# Editing a minibinder against a DUF6306 domain-containing protein

The target, a DUF6306 domain-containing protein from Alphaproteobacteria (possibly one domain of it): MSKGAFSVTPSDDRTNHSEPGLSAQNELIDDLNILLEAERAGTRVAISSAKDTASADLKKFLASLKHDEAHWCDMLTRNIEKVNGTPSLRCGDFYDKAMAIDDILERLDFLNRGQAWVVRKLDDLIARVENTELRSDLQLMHDNHRASIAETTRILQAAK

The starting binder, 92 residues long: DESARVARRAYRALRELREFIIALADDDDDDDDDDDDDDDDIRYQMRRARARLREFIAAIARIIAEDPSVAPPFAPVRELAERLLRALDRYL

The two are predicted to dock like this:
């Protein structure tokens, strides 16, 4: 289930008149921008959620997550620019949806489902990307997100 | 009508960017224990936002130059973009 991708259509950009020749590259740019928007939203959720808890352990985990998400924003931005794309200005609706959940553990579960969506998107993208440097970057992002999902799951299970 | 819709969407995008930048800047003040790596990523995002804002302001100016009647709905958009650009210049 993709919550960040369903929240907002990319209405700032009118690309229906784009001619072929670089159709695969336009799809790549779109995919990288969807991921960038999702990562920005995740960064904001991590920062805000750290302020909503008194748990030092949870604050430390959320700070680590924020650091990682900002790093992936950098990687995505650089790669969008390398293929002459324009990085999105947006964060999407995921932040508002996540922050509407008052219980911190329920919010983490919601965030975890969003991160699972990112992993599935990365799986699909990695299978289609020919550029070796970009594929390696996406694989690192994928592996990092899987590790974060596992740690979030462990935290949620321990809180039962 | 159409220009007003475009201007409103642009304003919303700038507000989202502003909130992202504020969140990064506020968190940087609170988290002082590992300075170089976090600061590099944050500063990079700020520099790219600044570059994108400059392009965005130029694009608005071109739209208005081609049809000055659309200037009123874009005035708040330009104002926010320029204010955010100045804030980024001070941060960086």
């Amino acid at each position: 289930m993709s919550k960040g991708a369903f929240s907002v259509t990319p209405s700032d950009d009118r690309t229906n008149h784009s001619e072929p020749g670089l159709s695969a590259q336009n799809e790549l740019i779109d995919d990288l921008n969807i991921l960038l928007e999702a990562e920005r939203a995740g960064t904001r959720v991590a920062i805000s959620s750290a302020k909503d808890t008194a748990s030092a352990d949870l604050k430390k985990f959320l700070a680590s997550l924020k650091h990682d998400e900002a790093h992936w924003c950098d990687m995505l931005t650089r790669n969008i620019e390398k293929v002459n794309g324009t990085p999105s200005l947006r964060c999407g609706d995921f932040y508002d949806k996540a922050m509407a959940i008052d219980d911190i553990l329920e919010r983490l579960d919601f965030l975890n489902r969003g991160q699972a969506w990112v992993v599935r998107k990365l799986d699909d993208l990695i299978a289609r990307v020919e550029n070796t440097e970009l594929r390696s970057d996406l694989q690192l992002m994928h592996d990092n997100h899987r590790a974060s999902i596992a740690e979030t799951t462990r935290i949620l299970q321990a809180a039962k | 009508d159409e220009s007003a819709r475009v201007a409103r969407r642009a304003y919303r995008a700038l507000r989202e960017l502003r909130e992202f930048i504020i969140a990064l800047a506020d968190d940087d003040d609170d988290d002082d224990d590992d300075d170089d790596d976090d600061d590099d990523d944050i500063r990079y995002q700020m520099r790219r936002a600044r570059a994108r804002l400059r392009e965005f302001i130029a694009a608005i100016a071109r739209i208005i130059a081609e049809d000055p009647s659309v200037a009123p709905p874009f005035a708040p958009v330009r104002e926010l973009a320029e204010r955010l650009l100045r804030a980024l210049d001070r941060y960086l």

The site spans a helical stretch of the target around R40 to I47, another from K66 to E81, and a loop from T86 to G92. The binder meets it with helices 1 and 2. Every structure and effect on binding here is a computed estimate, and none has been measured.

Each round edits the baseline, the best design so far. Edited positions always belong to the binder.

## Round 1: Y44->E and R52->F

What do you predict Y44->E and R52->F do to complex formation? It is predicted to be strongly disfavoured, so the baseline stays.

In helix 2, Y44 lies against target D74, T77 and R78, while R52 rests on target T86 and L89 and hydrogen-bonds to the P87 backbone. Glutamate brings negative charge near D74, and phenylalanine cannot donate that hydrogen bond. Either could matter, but the edited binder has no reliable placement to inspect.

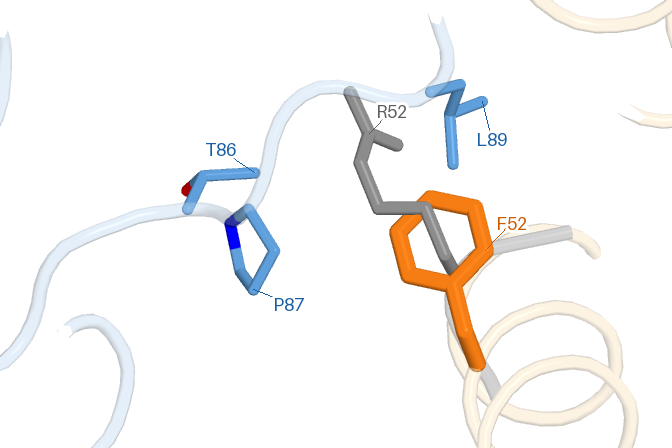
R52->F near target T86, P87 and L89, with the old side chain gray, the new one orange and target residues blue. Each close-up shows one of several predicted models, with close polar atoms joined by dashes; the text goes by what most predictions agree on, which may be fewer bonds.

## Round 2: Y44->F

Does Y44->F compromise recognition of the target? No, predicted recognition is about the same, and the baseline keeps tyrosine.

Phenylalanine covers target D74, T77 and R78 just as tyrosine does. This suggests that the ring does the work and the hydroxyl is dispensable.

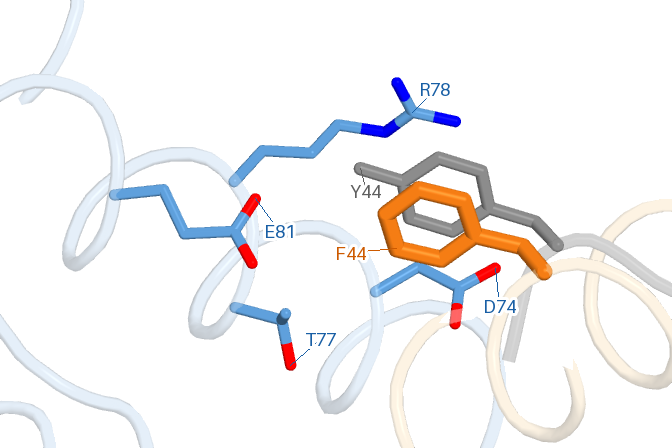
Y44->F beside target D74, T77, R78 and E81.

## Round 3: E19->D and L24->V

Do E19->D and L24->V affect how the binder binds? They seem to: predicted binding improves, and this design becomes the baseline.

Both edits shorten helix 1 side chains. E19 only grazes target R44, whereas D19 forms a salt bridge with it. L24 brushes target T43 and I47, and V24 only I47. The binder also shifts: its L17 meets target L89, I42 meets A70 and Q45 hydrogen-bonds to T77, while its F56 leaves L89. The gain could come from either edit or both.

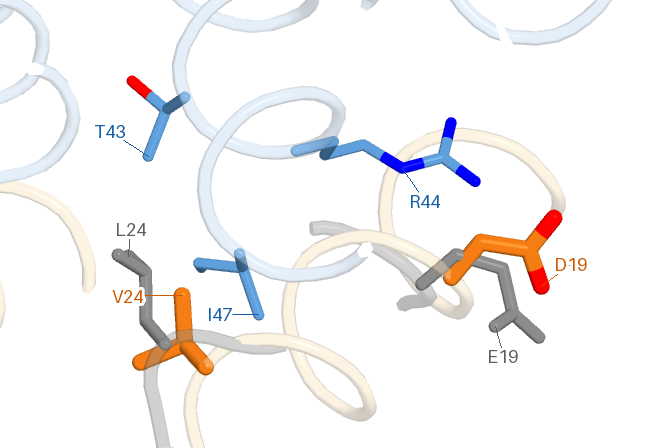
L24->V and E19->D with target T43, R44 and I47.

## Round 4: I42->E

Does I42->E impair binding? Yes, binding is predicted to be severely impaired, and the edit is dropped.

I42, in helix 2, sits against target A70. With glutamate, no dependable complex emerges. A plausible reason is that the carboxylate gives up water there and gets no partner from alanine's methyl group.

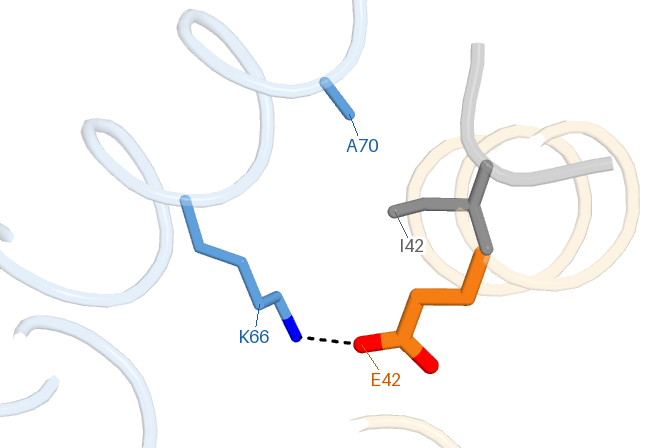
I42->E near target K66 and A70.

## Round 5: F56->V

What happens to binding if we go with F56->V? It is predicted to improve, and V56 joins the baseline.

At this stage neither side chain holds a steady contact with the target from this helix 2 position, so the contacts do not explain the gain.

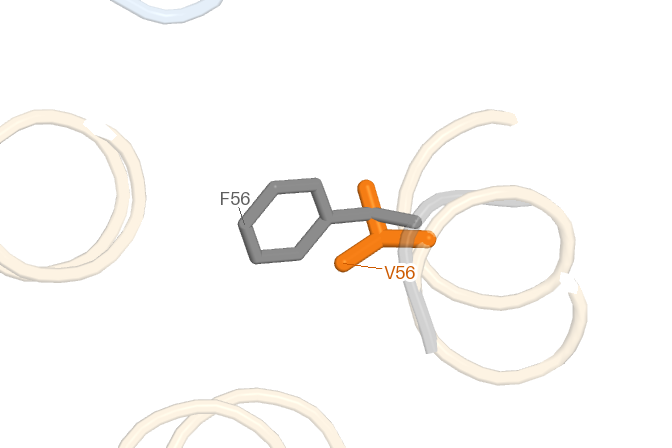
F56->V, with no target residue close enough to draw.

## Round 6: D35->S

How would you expect D35->S to change complex formation? It is predicted to be essentially unaffected, so D35 stays.

D35 sits in a binder loop without lasting target contact. Serine just reaches target H67, apparently too lightly to matter.

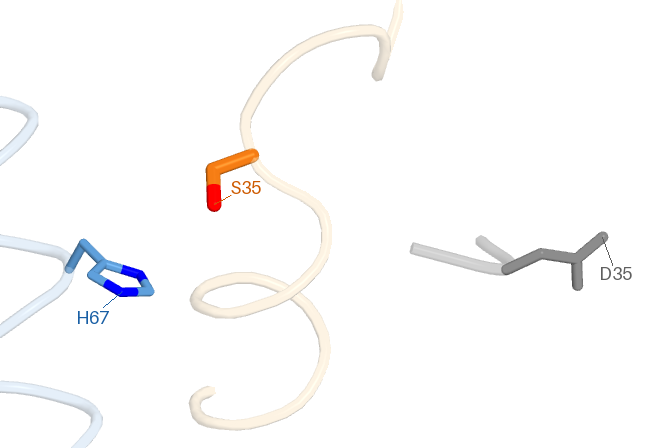
D35->S near target H67, with the old binder laid onto the new pose.

## Round 7: R9->E, R12->E and D41->L

Do R9->E, R12->E and D41->L compromise recognition? No, predicted recognition improves, and all three enter the baseline.

In helix 1, position 9 has no steady target contact before or after. R12 holds a positive charge near target R90, a pairing that E12 removes while scarcely touching it. In helix 2, D41 lies against target A70, H71 and the similarly charged D74. Leucine keeps those neighbours, sheds the charge and also reaches H67. Less repulsion and better nonpolar packing probably help, though no edit is tested alone.

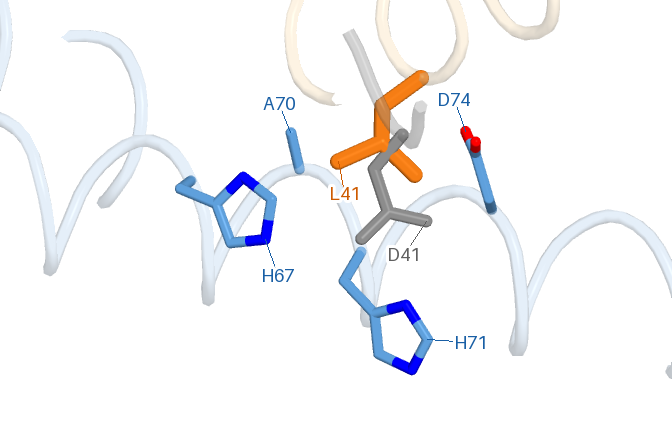
D41->L against target H67, A70, H71 and D74.

## Round 8: Q45->L, R62->A and A65->G

Do Q45->L, R62->A and A65->G affect binding? They seem to: predicted binding weakens sharply, and the baseline stands.

All lie in helix 2, where positions 62 and 65 make no steady target contact either way. Q45 hydrogen-bonds to target D74, T77 and the C73 backbone, while leucine merely leans on A70 and D74. Binder Y44 also loses target T77 and R78, and binder D27 stops packing against K66. The lost hydrogen bonds are suspect, but this round cannot separate the edits.

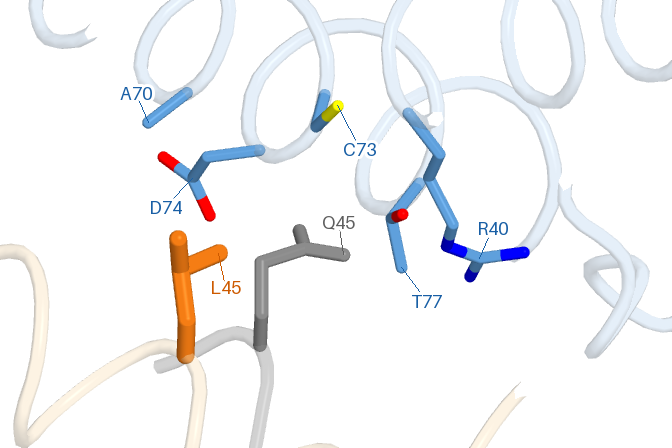
Q45->L among target A70, C73, D74 and T77.

## Round 9: Q45->L

Does Q45->L alone impair binding? Yes, the predicted loss is large, and Q45 stays.

Leucine again trades the hydrogen bonds to target C73, D74 and T77 for packing against A70 and D74, and binder Y44 again loses T77 and R78. This edit is enough to account for round 8. Glutamine's amide, which both donates and accepts hydrogen bonds, seems to hold helix 2 in position.

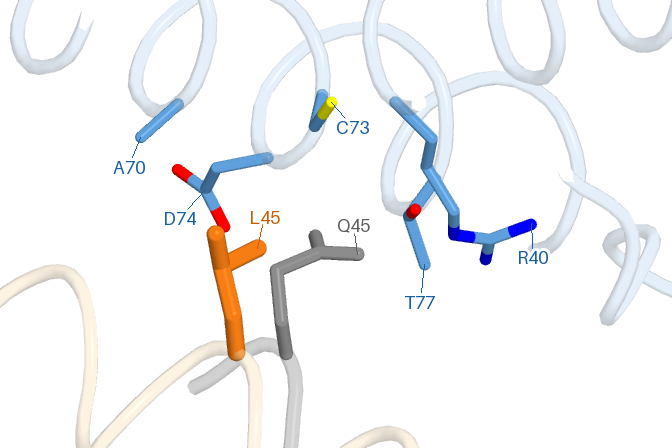
Q45->L beside target C73, D74 and T77.

## Round 10: A23->D and I57->L

What happens if we go with A23->D and I57->L? Predicted binding is roughly unchanged, and neither edit is kept.

In helix 1, A23 skims target I47, whereas D23 forms a salt bridge with target R44. Position 57, in helix 2, has no steady target contact either way. A new salt bridge need not pay, perhaps because both charges are already well served by water.

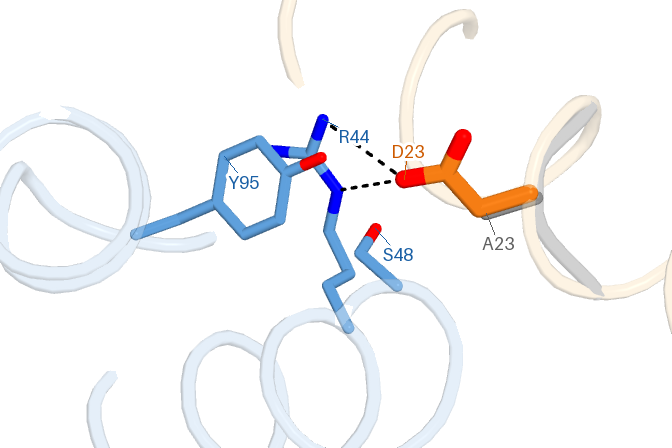
A23->D with target R44, S48 and Y95.

## Round 11: A13->I, E16->N and D26->W

What do you predict for complex formation with A13->I, E16->N and D26->W? It is predicted to be heavily disfavoured, leaving the baseline in place.

All are in helix 1. A13 nestles against target R90, and D26 lightly touches K51. E16 forms a salt bridge with target R90 and hydrogen-bonds to the backbone of C91 and G92. Shorter, neutral asparagine cannot keep the salt bridge, and the other edits add bulk. With no convincing pose, the cause remains open.

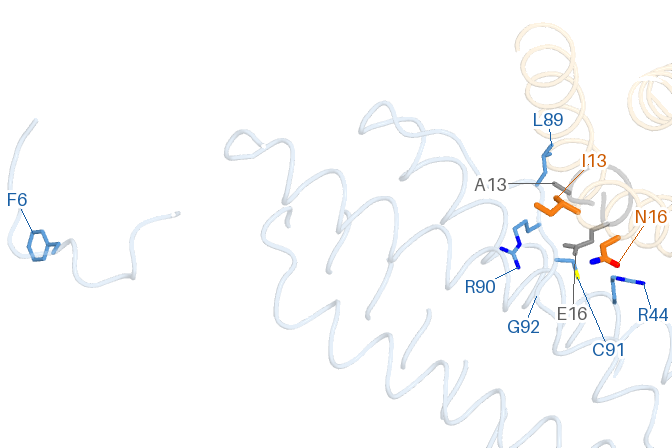
A13->I and E16->N near target L89, R90, C91 and G92.

## Round 12: A51->K and A65->G

Do A51->K and A65->G compromise recognition? No, it is predicted to stay about level, and the baseline is unchanged.

Neither helix 2 position engages the target steadily, before or after. Glycine tends to weaken a helix, but this pair shows no evident cost.

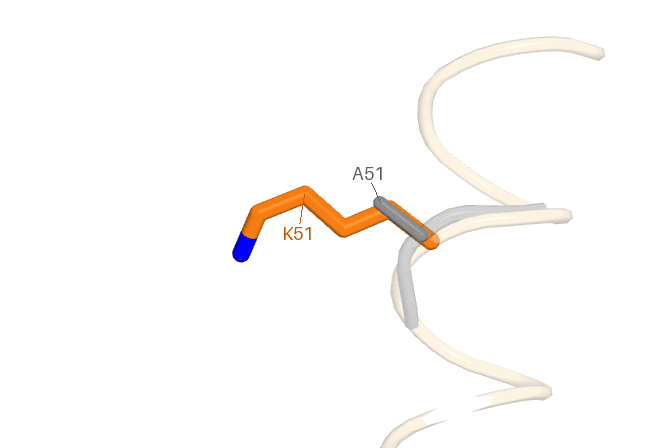
A51->K, with no target residue close enough to draw.

## Round 13: E16->F, D19->E and D40->R

Do E16->F, D19->E and D40->R affect binding? They seem to: predicted binding is much weaker, and all are discarded.

In this baseline, D19 in helix 1 only brushes target R44, and D40 in helix 2 only brushes D74. E16 has more to lose, since phenylalanine can neither pair with target R90 nor hydrogen-bond to C91 and G92. As in round 11, the binder finds no reliable position. Both rounds point to E16, though neither isolates it.

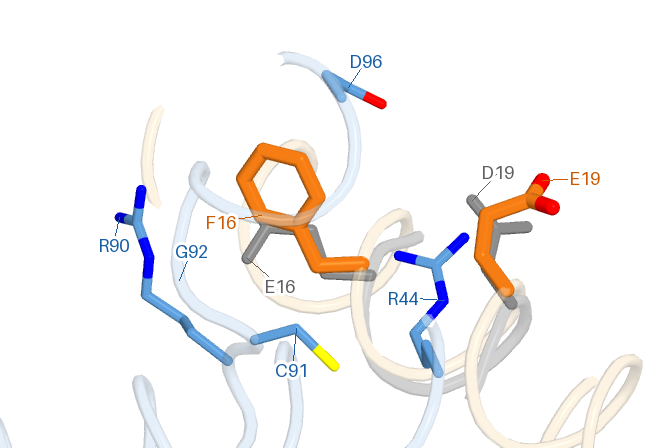
E16->F and D19->E near target R44, R90, C91 and G92.

## Round 14: D38->E and Q45->L

Do D38->E and Q45->L impair binding? Yes, predicted binding falls steeply, and the baseline holds.

In helix 2, D38 hydrogen-bonds to target H67. The longer glutamate still touches H67 but exchanges that bond for a salt bridge with K66. L45 again lacks glutamine's hydrogen bonds. The binder shifts, its L41 leaving target H67 and its Y44 leaving T77 and R78. Q45->L is so costly alone that the effect of D38->E is unclear.

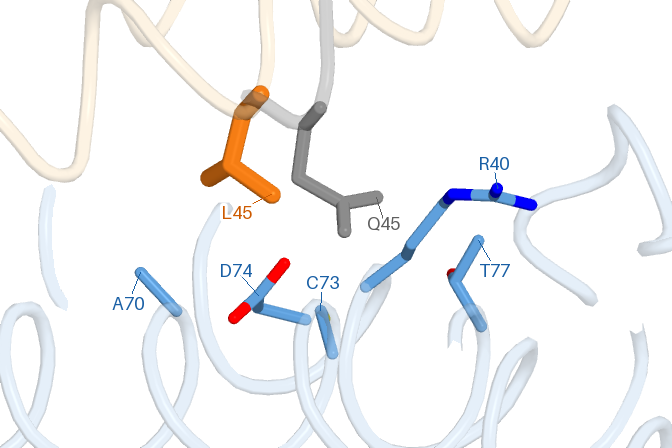
Q45->L near target A70, C73, D74 and T77.

## Round 15: Y44->R

What happens to binding with Y44->R? It is predicted to get weaker, so tyrosine stays.

Arginine replaces the ring's packing across target D74, T77 and R78 with a salt bridge to D74. Binder R48 also pairs with D74, while Q45 loses its hydrogen bond there, and binder A10 and V56 lose target F6. Together with round 2, this suggests that a ring suits the spot better than a charge.

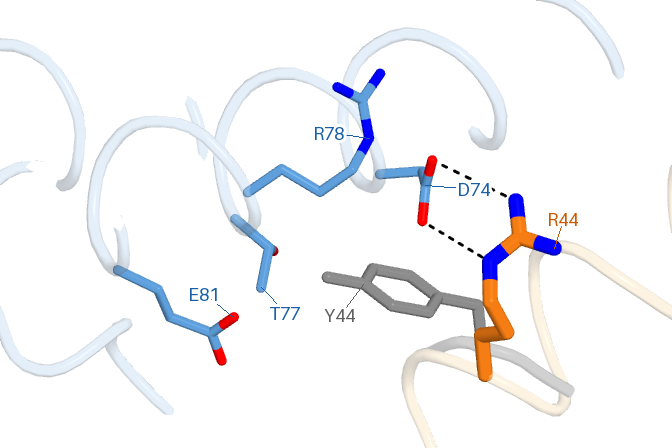
Y44->R beside target D74, T77, R78 and E81.

## Round 16: V56->K

How would you expect V56->K to change complex formation? It is predicted to be disfavoured, and valine is retained.

In the current baseline, V56 in helix 2 rests against target F6. Lysine gives that up and only grazes L89. Binder A10 also loses F6, and E16 loses its hydrogen bond to target G92. Since valine outdoes both phenylalanine and lysine, a compact nonpolar side chain seems to fit best.

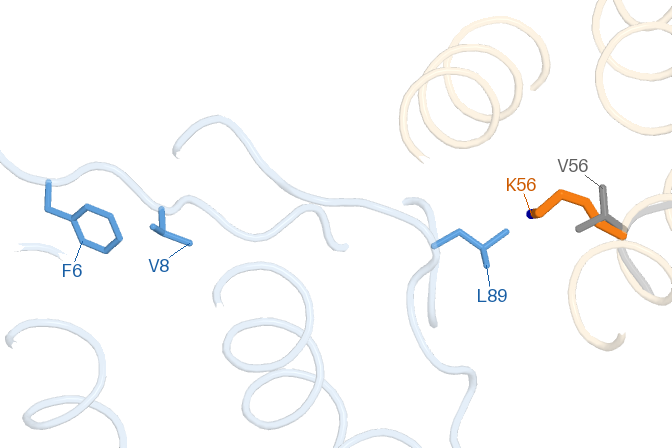
V56->K near target F6, V8 and L89.

## Round 17: A23->D and Q45->L

Do A23->D and Q45->L compromise recognition? Yes, predicted recognition is badly compromised, and neither is adopted.

D23 again pairs with target R44, while L45 forfeits the hydrogen bonds to C73, D74 and T77. The pose moves, and binder Y44 slips off T77 and R78. The salt bridge on helix 1 apparently cannot repay the loss on helix 2.

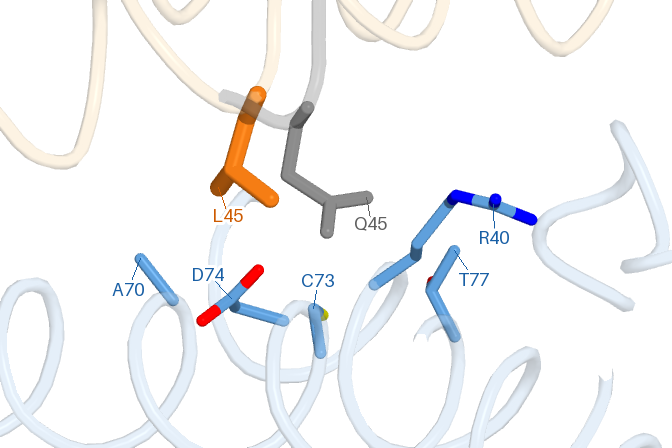
Q45->L with target R40, A70, C73, D74 and T77.

## Round 18: L84->I

Does L84->I affect binding? It seems to: predicted binding weakens, and L84 stays.

Position 84, in helix 3, has no steady target contact with either residue. Yet binder A10 and V56 lose target F6, D27 stops packing against K66, and Q45 gains packing against D74. Isoleucine's branch near the backbone may disturb the binder's own helices, but the contacts do not establish a cause.

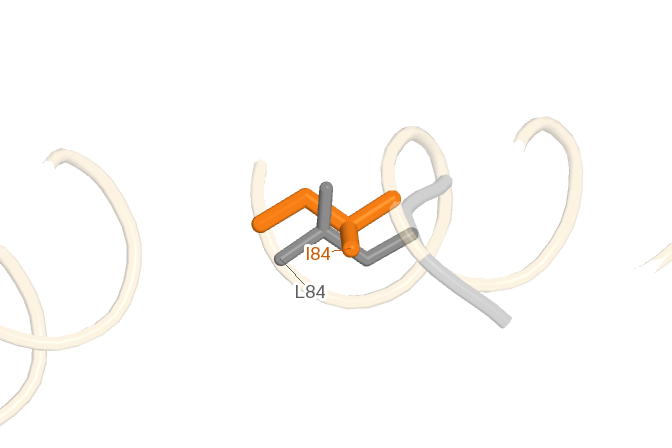
L84->I, with no target residue close enough to draw.

## The resulting design

The best design is the baseline from round 7, carrying R9->E, R12->E, E19->D, L24->V, D41->L and F56->V. It is predicted to bind far better than the start, with a confidently modelled interface.

Its sequence: DESARVAREAYEALRELRDFIIAVADDDDDDDDDDDDDDDLIRYQMRRARARLREVIAAIARIIAEDPSVAPPFAPVRELAERLLRALDRYL

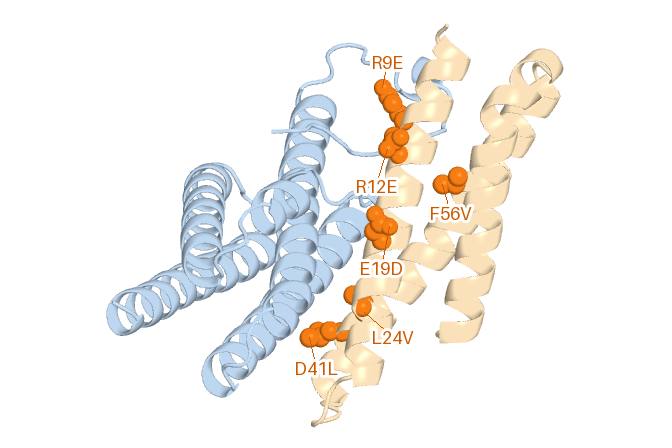
The whole final complex, with the target pale blue, the binder pale orange and side chains that differ from the start as orange spheres.

## What this target wants from a binder

Along helix 2, the predictions favour glutamine at 45, hydrogen-bonding to target C73, D74 and T77, and an aromatic ring at 44 across D74, T77 and R78. They also favour isoleucine over glutamate at 42 and valine at 56, near target F6. Leucine at 41 suits the H67 to D74 patch, though its support comes from a combined edit.

On helix 1, they favour keeping glutamate at 16 for target R90 and the adjoining backbone, and avoiding positive charge at 12, both inferred from combined edits. Binder F20 against target R40, T43, R44 and C91, D27 pairing with K66, and R48 pairing with E81 also carry the modelled interface, but are never edited. Binder D38 at target H67 and R52 at E81 are never tested alone.

The predictions argue against leucine at 45, against charges at 42, 44 and 56 of the kinds tried, and against giving up packing or hydrogen bonds for a new salt bridge. They also favour keeping L84, a reminder that residues away from the target can matter.